Substitutions in a helical minibinder against a bacterial L,D-transpeptidase

The starting design was a 94-residue minibinder that laid its first two helices against a bacterial L,D-transpeptidase, a type of enzyme that cross-links the cell wall. The structures and effects described here all came from a prediction model, and real binding may differ.

Target sequence: MATPISLAYQPTSADEKWIEVILSEQRVVAWEGAKAVMSFSASTGLSGTPTRVGQFRIYQKYLSTRMTGPDYNLPDVPHTMYYDGGYALHGAYWHNNFGQPMSRGCVNLSLENAEQLFTWAGPVIPQGSHQVTATKNNPGTLVVVHQ

Starting binder sequence: MSRFERLLPEARRALRFLRAAVRHYEKSKNAEPLRSVLRYFERKLARLEATGDTSDPRFITYAKRAIAKAGYLAAKREGDPRGMRKYLREYRRA

The predicted pose of the binder on its target:
């Protein structure tokens, strides 16, 4: 019988949703317990602005939002999932280099892959709403970032 | 209430994303992000048409026009006059 795959995180149940961000592979994996249900190429932080490693939870989601920084102003960034003090997983319409580091620390996904992850991940956005903040009864999905 | 009625706000938000991408790259020389946006919305429109979800023809018209505009801009960036003529025709027909 095959040995179970070693996971970056030990889920608390077979139903627990969690997101794995693998910086060395430039890949995002969506898990339900120990089962990978989606896997995407991604673009994470450049070496000068690395994506922070650790365990986080999505605390807020937006169907679209403006993202600004010292050298960028990006309107209508789609399917944004904030998990770490202004850092998010989100769709990126401004490049098509998924699989290579590109960002100032966020996790960039293609438009379609961001939509799929957004729909699957908690917190669940209420019908007709543009955004949602995680609560105890509507929790954010765990995000595990590692090399 | 029909499945389409529940999808209308999401469809309208998708059109906003397309228009934002077009505005972002209107003066840029790079066509590849526009082609990526174009492919995403072409697939999304194809899924709607394949399921028979055509109860709002104004959405279909607006989506086709937005796709044609993105295609025209990408063709222009690449110096592709055949593509420019194609997408201009598609825009006018939509």

On the binder's first helix, Arg13 rested against the target's Leu63, Arg16 formed a salt bridge with Asp76, and Phe17 met Pro78. Ala21 and His24 lay against the target's Tyr93, with His24 also reaching Trp94. On the second helix, Glu32 and Ser36 hydrogen-bonded to the target's Asn96, Pro33 sat against Trp94 and His95, and Val37 touched Tyr93 and Leu111. The binder's Tyr40, Arg43, Lys44 and Arg47 faced a target helix carrying Leu111, Glu112 and Glu115. Each variant was compared with its parent, the best design up to that point.

Variant 1. Phenylalanine was put in place of the binder's Pro33, a second-helix residue that lay against the target's Trp94 and His95. The calculation disfavored the change. The model could no longer place the binder with confidence, so the new contacts were unknown. A large aromatic ring may have needed more room than this target loop allowed.

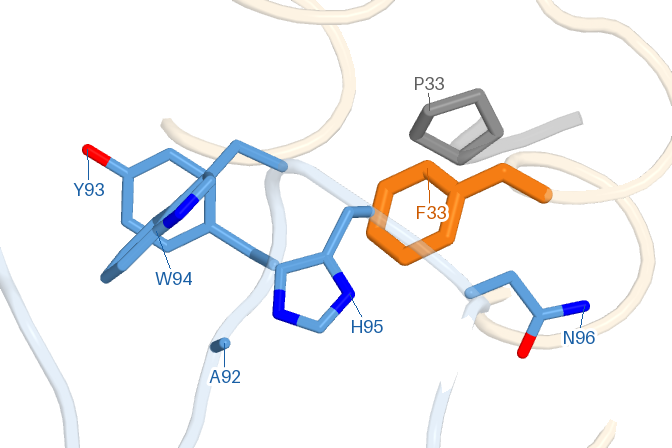
Phenylalanine in place of Pro33 near the target's Tyr93, Trp94, His95 and Asn96, with the old side chain in gray, the new one in orange and target residues in blue. Each close-up shows one of several predicted models, with close polar atoms joined by dashes; the description keeps to bonds found in a majority of the models.

Variant 2. This variant had phenylalanine in place of Ala21, whose methyl group on the first helix touched the target's Tyr93. It was predicted to bind more weakly, and no reliable docking emerged. Where an alanine already reaches its partner, a much larger side chain is likely to push the two surfaces apart.

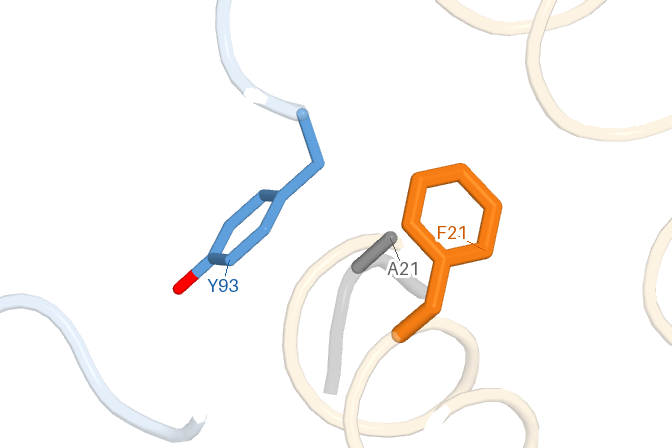
Phenylalanine in place of Ala21, beside the target's Tyr93.

Variant 3. Two substitutions came together: valine in place of Ala21, next to the target's Tyr93, and lysine in place of Tyr40, which lay across the target's Leu111 and Glu112 and hydrogen-bonded to Glu115. The pair was predicted to bind far worse. The binder's position became uncertain. Branched valine may have crowded Tyr93, and lysine, though suited in charge to the glutamates, lacked the broad face of a tyrosine ring. Neither could be blamed individually.

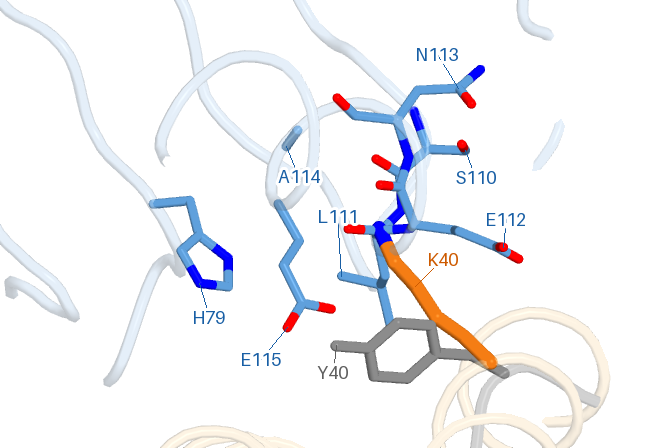
Lysine in place of Tyr40, with the variant laid onto the earlier design's pose, near the target's Leu111, Glu112 and Glu115.

Variant 4. Tyrosine stood in place of Arg16, the first-helix residue that formed a salt bridge with the target's Asp76. Predicted binding was about the same, and the parent was kept. The tyrosine only grazed Asp76, and the binder's His24 lost contact with Tyr93. The salt bridge seemed to contribute little, perhaps because water competes well for charged groups at a protein surface.

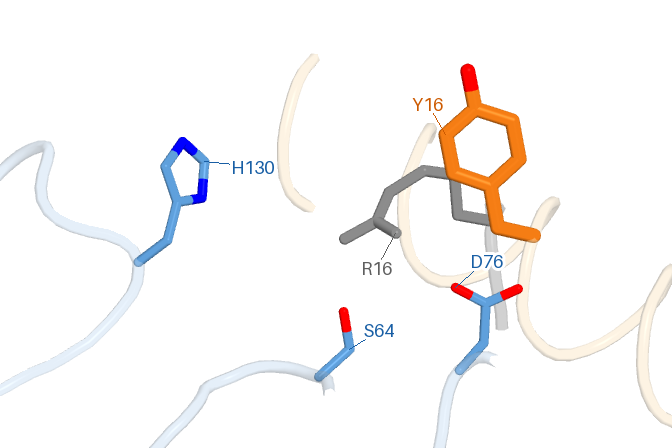
Tyrosine in place of Arg16, with the target's Ser64, Asp76 and His130.

Variant 5. The substitution was lysine in place of His24, which leaned on the target's Tyr93 and Trp94 from the first helix. This variant was predicted to bind worse. With no dependable model of the complex, the cause was unclear, but a flat imidazole plausibly suited those aromatic neighbors better than a flexible, charged chain.

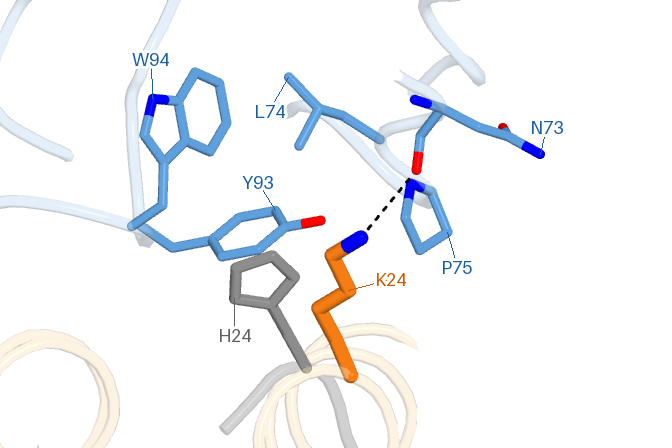
Lysine in place of His24, near the target's Pro75, Tyr93 and Trp94.

Variant 6. Histidine went in place of Arg6, early in the first helix and without lasting contact with the target. The calculation showed no real preference, so the parent stayed. Histidine did not engage the target either, as might be expected so far from the interface.

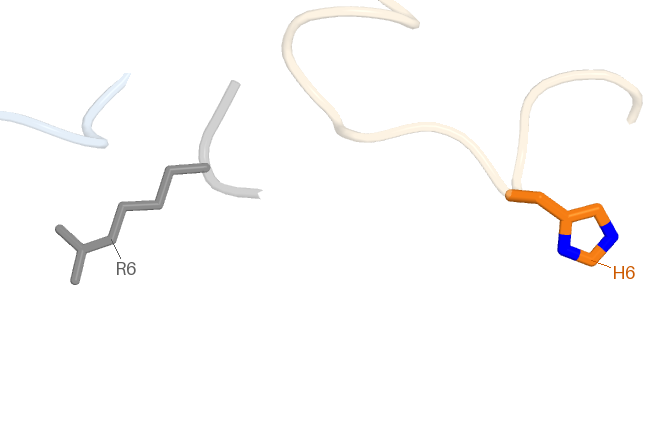
Histidine in place of Arg6, with the old binder laid onto the new pose and no target residue close enough to be drawn.

Variant 7. Leucine was tried in place of Ala20, a first-helix residue that brushed the target's Pro75, Asp76 and Tyr93. Weaker binding was predicted. The model settled on no trustworthy arrangement, so it did not show whether the extra bulk had disturbed the contact or the way this particular parent held its helices.

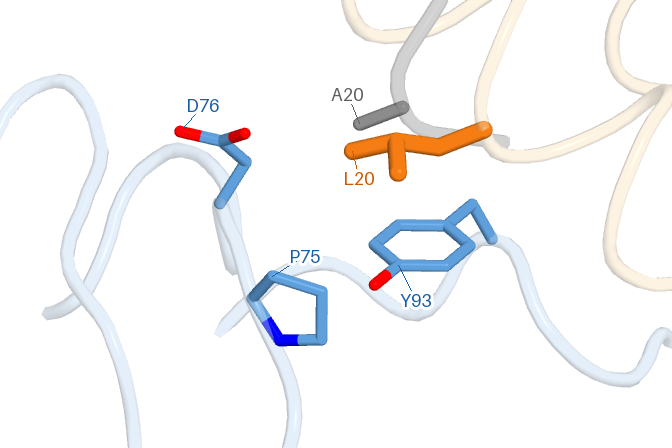
Leucine in place of Ala20, facing the target's Pro75, Asp76 and Tyr93.

Variant 8. This variant carried lysine in place of Arg23, which made only glancing contact with the target's Asp76 from the first helix. Predicted binding was essentially unchanged, and the substitution was not retained. The lysine had no persistent partner, while the binder's Tyr40 and Arg43 settled closer against Glu115 and Glu112, respectively. Keeping the positive charge at a marginal position probably altered little.

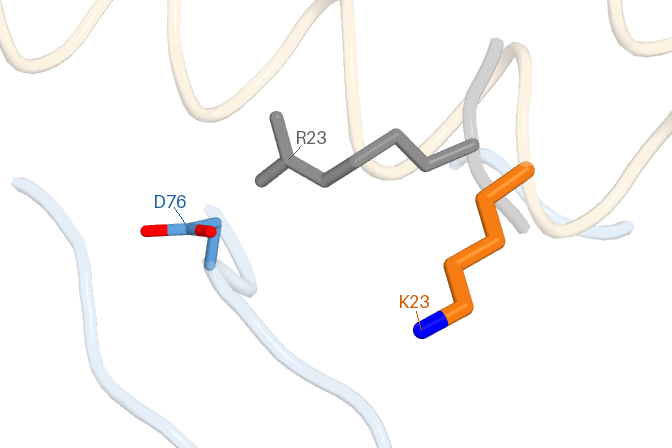
Lysine in place of Arg23, with the target's Asp76.

Variant 9. Leucine was introduced in place of Ala11, a first-helix residue with no consistent target contact. The variant was predicted to bind far more tightly and became the parent. Leu11 did not engage the target either. Elsewhere, the binder's Tyr40 came to rest against Glu115 and His24 left Tyr93, but each shift had already appeared in a neutral variant, so the contacts did not explain the gain. Leucine may have filled space within the binder and steadied its helices.

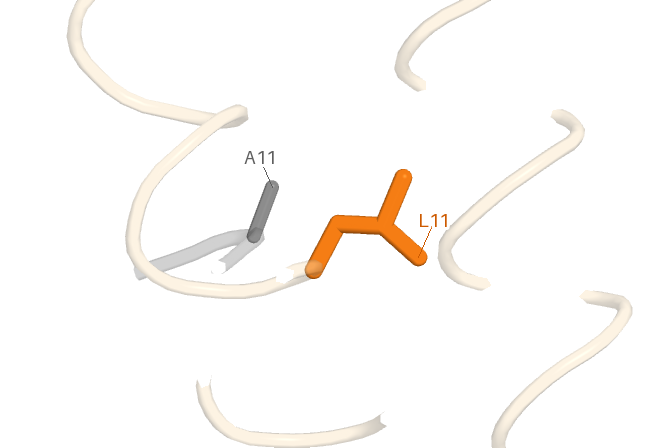
Leucine in place of Ala11, with no target residue near enough to be drawn.

Variant 10. On the Leu11 parent, glutamine was put in place of Arg13, which lay along the target's Leu63 and Ser64. The calculation rated the two designs about equally, and arginine stayed. Gln13 hydrogen-bonded to Ser64 instead of resting against the pair. One modest interaction apparently compensated for another, with no need for a positive charge.

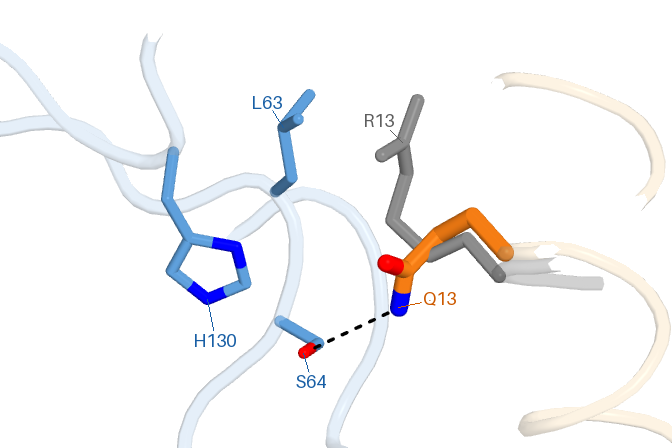
Glutamine in place of Arg13, near the target's Leu63, Ser64 and His130.

Variant 11. Leucine in place of Ala20 was tried again, now on the Leu11 parent, where the alanine touched the target's Tyr93. Predicted binding hardly moved, and the parent stood. Leu20 reached Pro75, Asp76 and Tyr93, but the binder's Arg16 no longer rested on Asp76, nor Ala21 on Tyr93. The larger side chain seemed to gain contact at its neighbors' expense. Its different showing in variant 7 suggested that tolerance here depended on the rest of the binder.

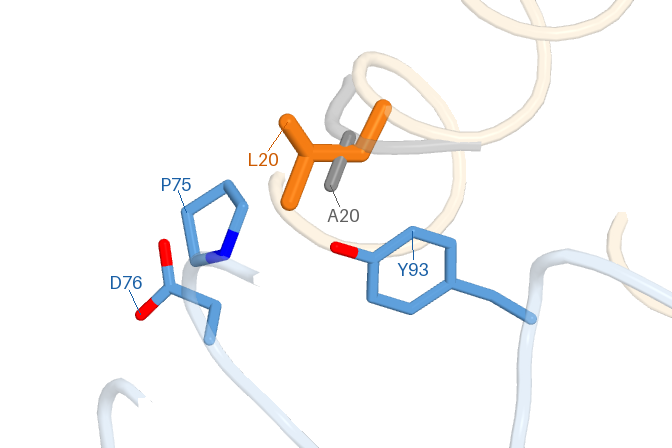
Leucine in place of Ala20, with the target's Pro75, Asp76 and Tyr93.

Variant 12. Valine was substituted in place of Phe17, whose ring extended from the first helix to the target's Ser64, Asp76, Pro78 and Leu111. The variant was predicted to bind about as well as the parent and was not carried forward. Val17 kept Pro78 and Leu111, gave up Ser64 and Asp76, and picked up Tyr93. Covering the nonpolar patch seemed to matter more than having an aromatic ring.

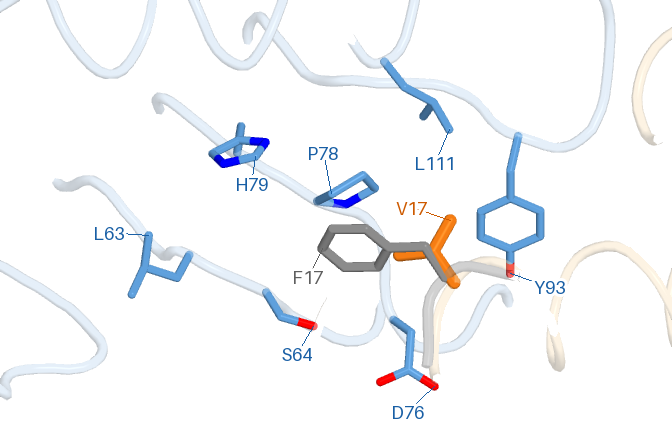
Valine in place of Phe17, among the target's Ser64, Asp76, Pro78, Tyr93 and Leu111.

Variant 13. Here leucine stood in place of Ala21, still in contact with the target's Tyr93 in this parent. The calculation strongly disfavored it, and the binder could not be docked reliably. Every enlargement tried at this position had now fared worse, phenylalanine and leucine alone and valine in a pair. The simplest inference was that Tyr93 left room for little more than a methyl group.

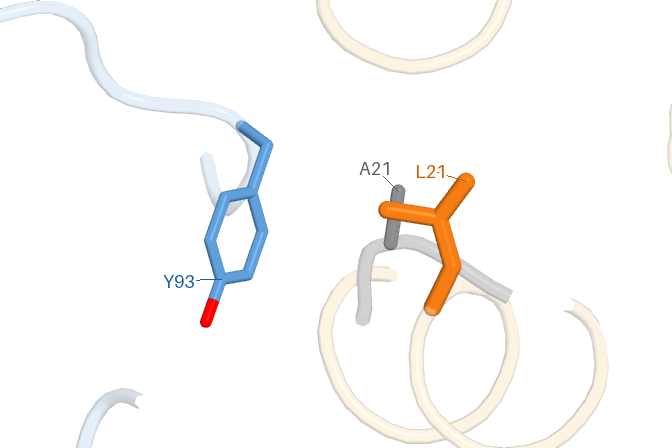
Leucine in place of Ala21, with the variant laid onto the earlier design's pose, beside the target's Tyr93.

Variant 14. Lysine was put in place of Glu32, a second-helix residue that in this parent only skimmed the target's Asn96. The variant was predicted to bind better and took over as parent. Lys32 found no regular partner, so direct contact did not account for the result. Reversing the charge may have suited the acidic residues on this face of the target, or changed interactions within the binder.

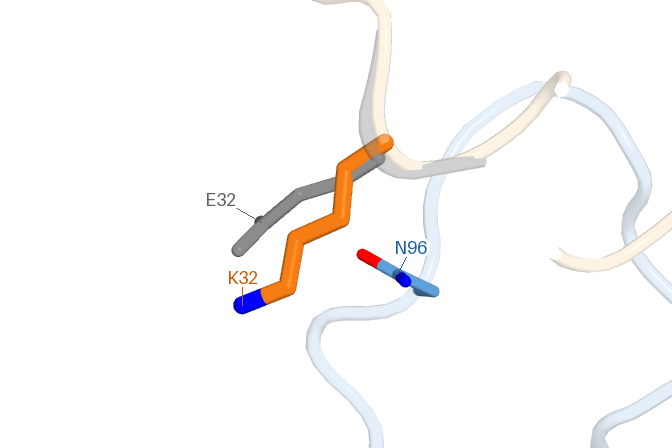
Lysine in place of Glu32, with the target's Asn96.

Variant 15. The parent, with Leu11 and Lys32, received two second-helix substitutions: alanine in place of Pro33, which touched the target's His95, and alanine in place of Phe41, which had no sustained target contact. The calculation favored the pair, and both were kept. Ala33 still met His95 and Ala41 stayed clear of the target, while hydrogen bonds from the binder's Arg16 to Ser64 and Ser36 to Asn96 disappeared. The contacts offered no explanation. Alanine, unlike the phenylalanine of variant 1, may have fitted the space at position 33 while supporting the helix, or removing Phe41 may have eased the binder's internal fit. Neither was tested alone.

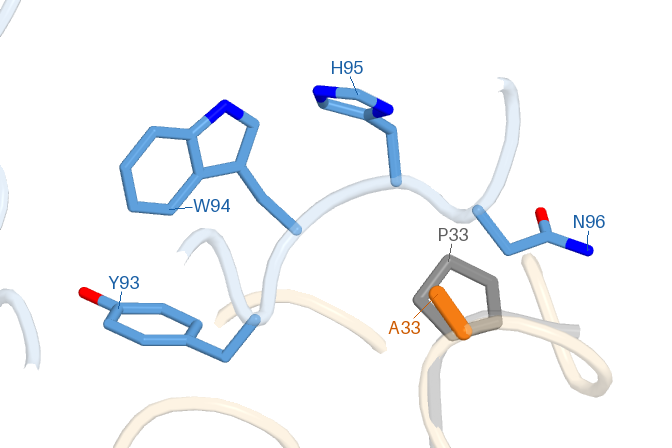
Alanine in place of Pro33, near the target's Tyr93, Trp94, His95 and Asn96.

Variant 15 was the best design overall, carrying Leu11, Lys32, Ala33 and Ala41. It was predicted to bind far better than the starting design, with a confidently modelled interface.

Final binder sequence: MSRFERLLPELRRALRFLRAAVRHYEKSKNAKALRSVLRYAERKLARLEATGDTSDPRFITYAKRAIAKAGYLAAKREGDPRGMRKYLREYRRA

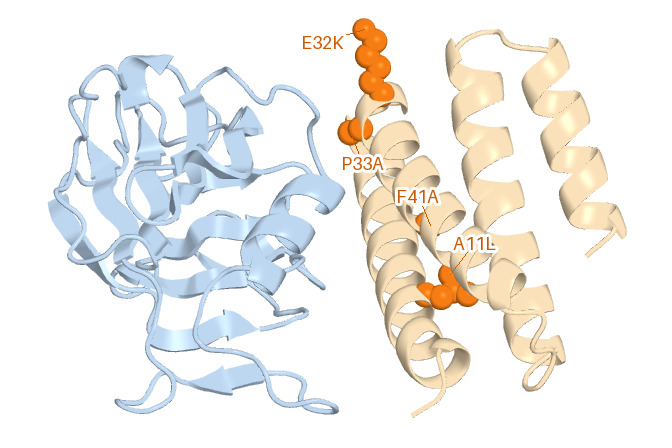
The whole final complex, with the target in pale blue, the binder in pale orange and the side chains that differ from the start as orange spheres.

Against this target, the predictions favored a close, largely nonpolar fit over Pro78, Tyr93, Trp94, His95 and Leu111. On the binder, that meant alanine at 21, a compact residue at 33, histidine over lysine at 24, and a hydrophobic side chain at 17, where phenylalanine and valine both served. Leucine at 20 brought no benefit. The binder's Val37 and Tyr40 covered Leu111, and Arg43 and Lys44 paired with the target's Glu112 and Glu115, although none of these was tested alone. The binder's Glu10 remained near the like-charged Glu115, an untested possible repulsion.

The calculation was tolerant at binder positions 6, 13, 16 and 23, and placed little apparent value on the Asp76 salt bridge or the hydrogen bonds to Asn96. It favored leucine at 11 and lysine at 32, neither in steady contact with the target. The changes it argued against were bulk at 21, a large ring at 33, lysine at 24, and lysine at 40 combined with valine at 21.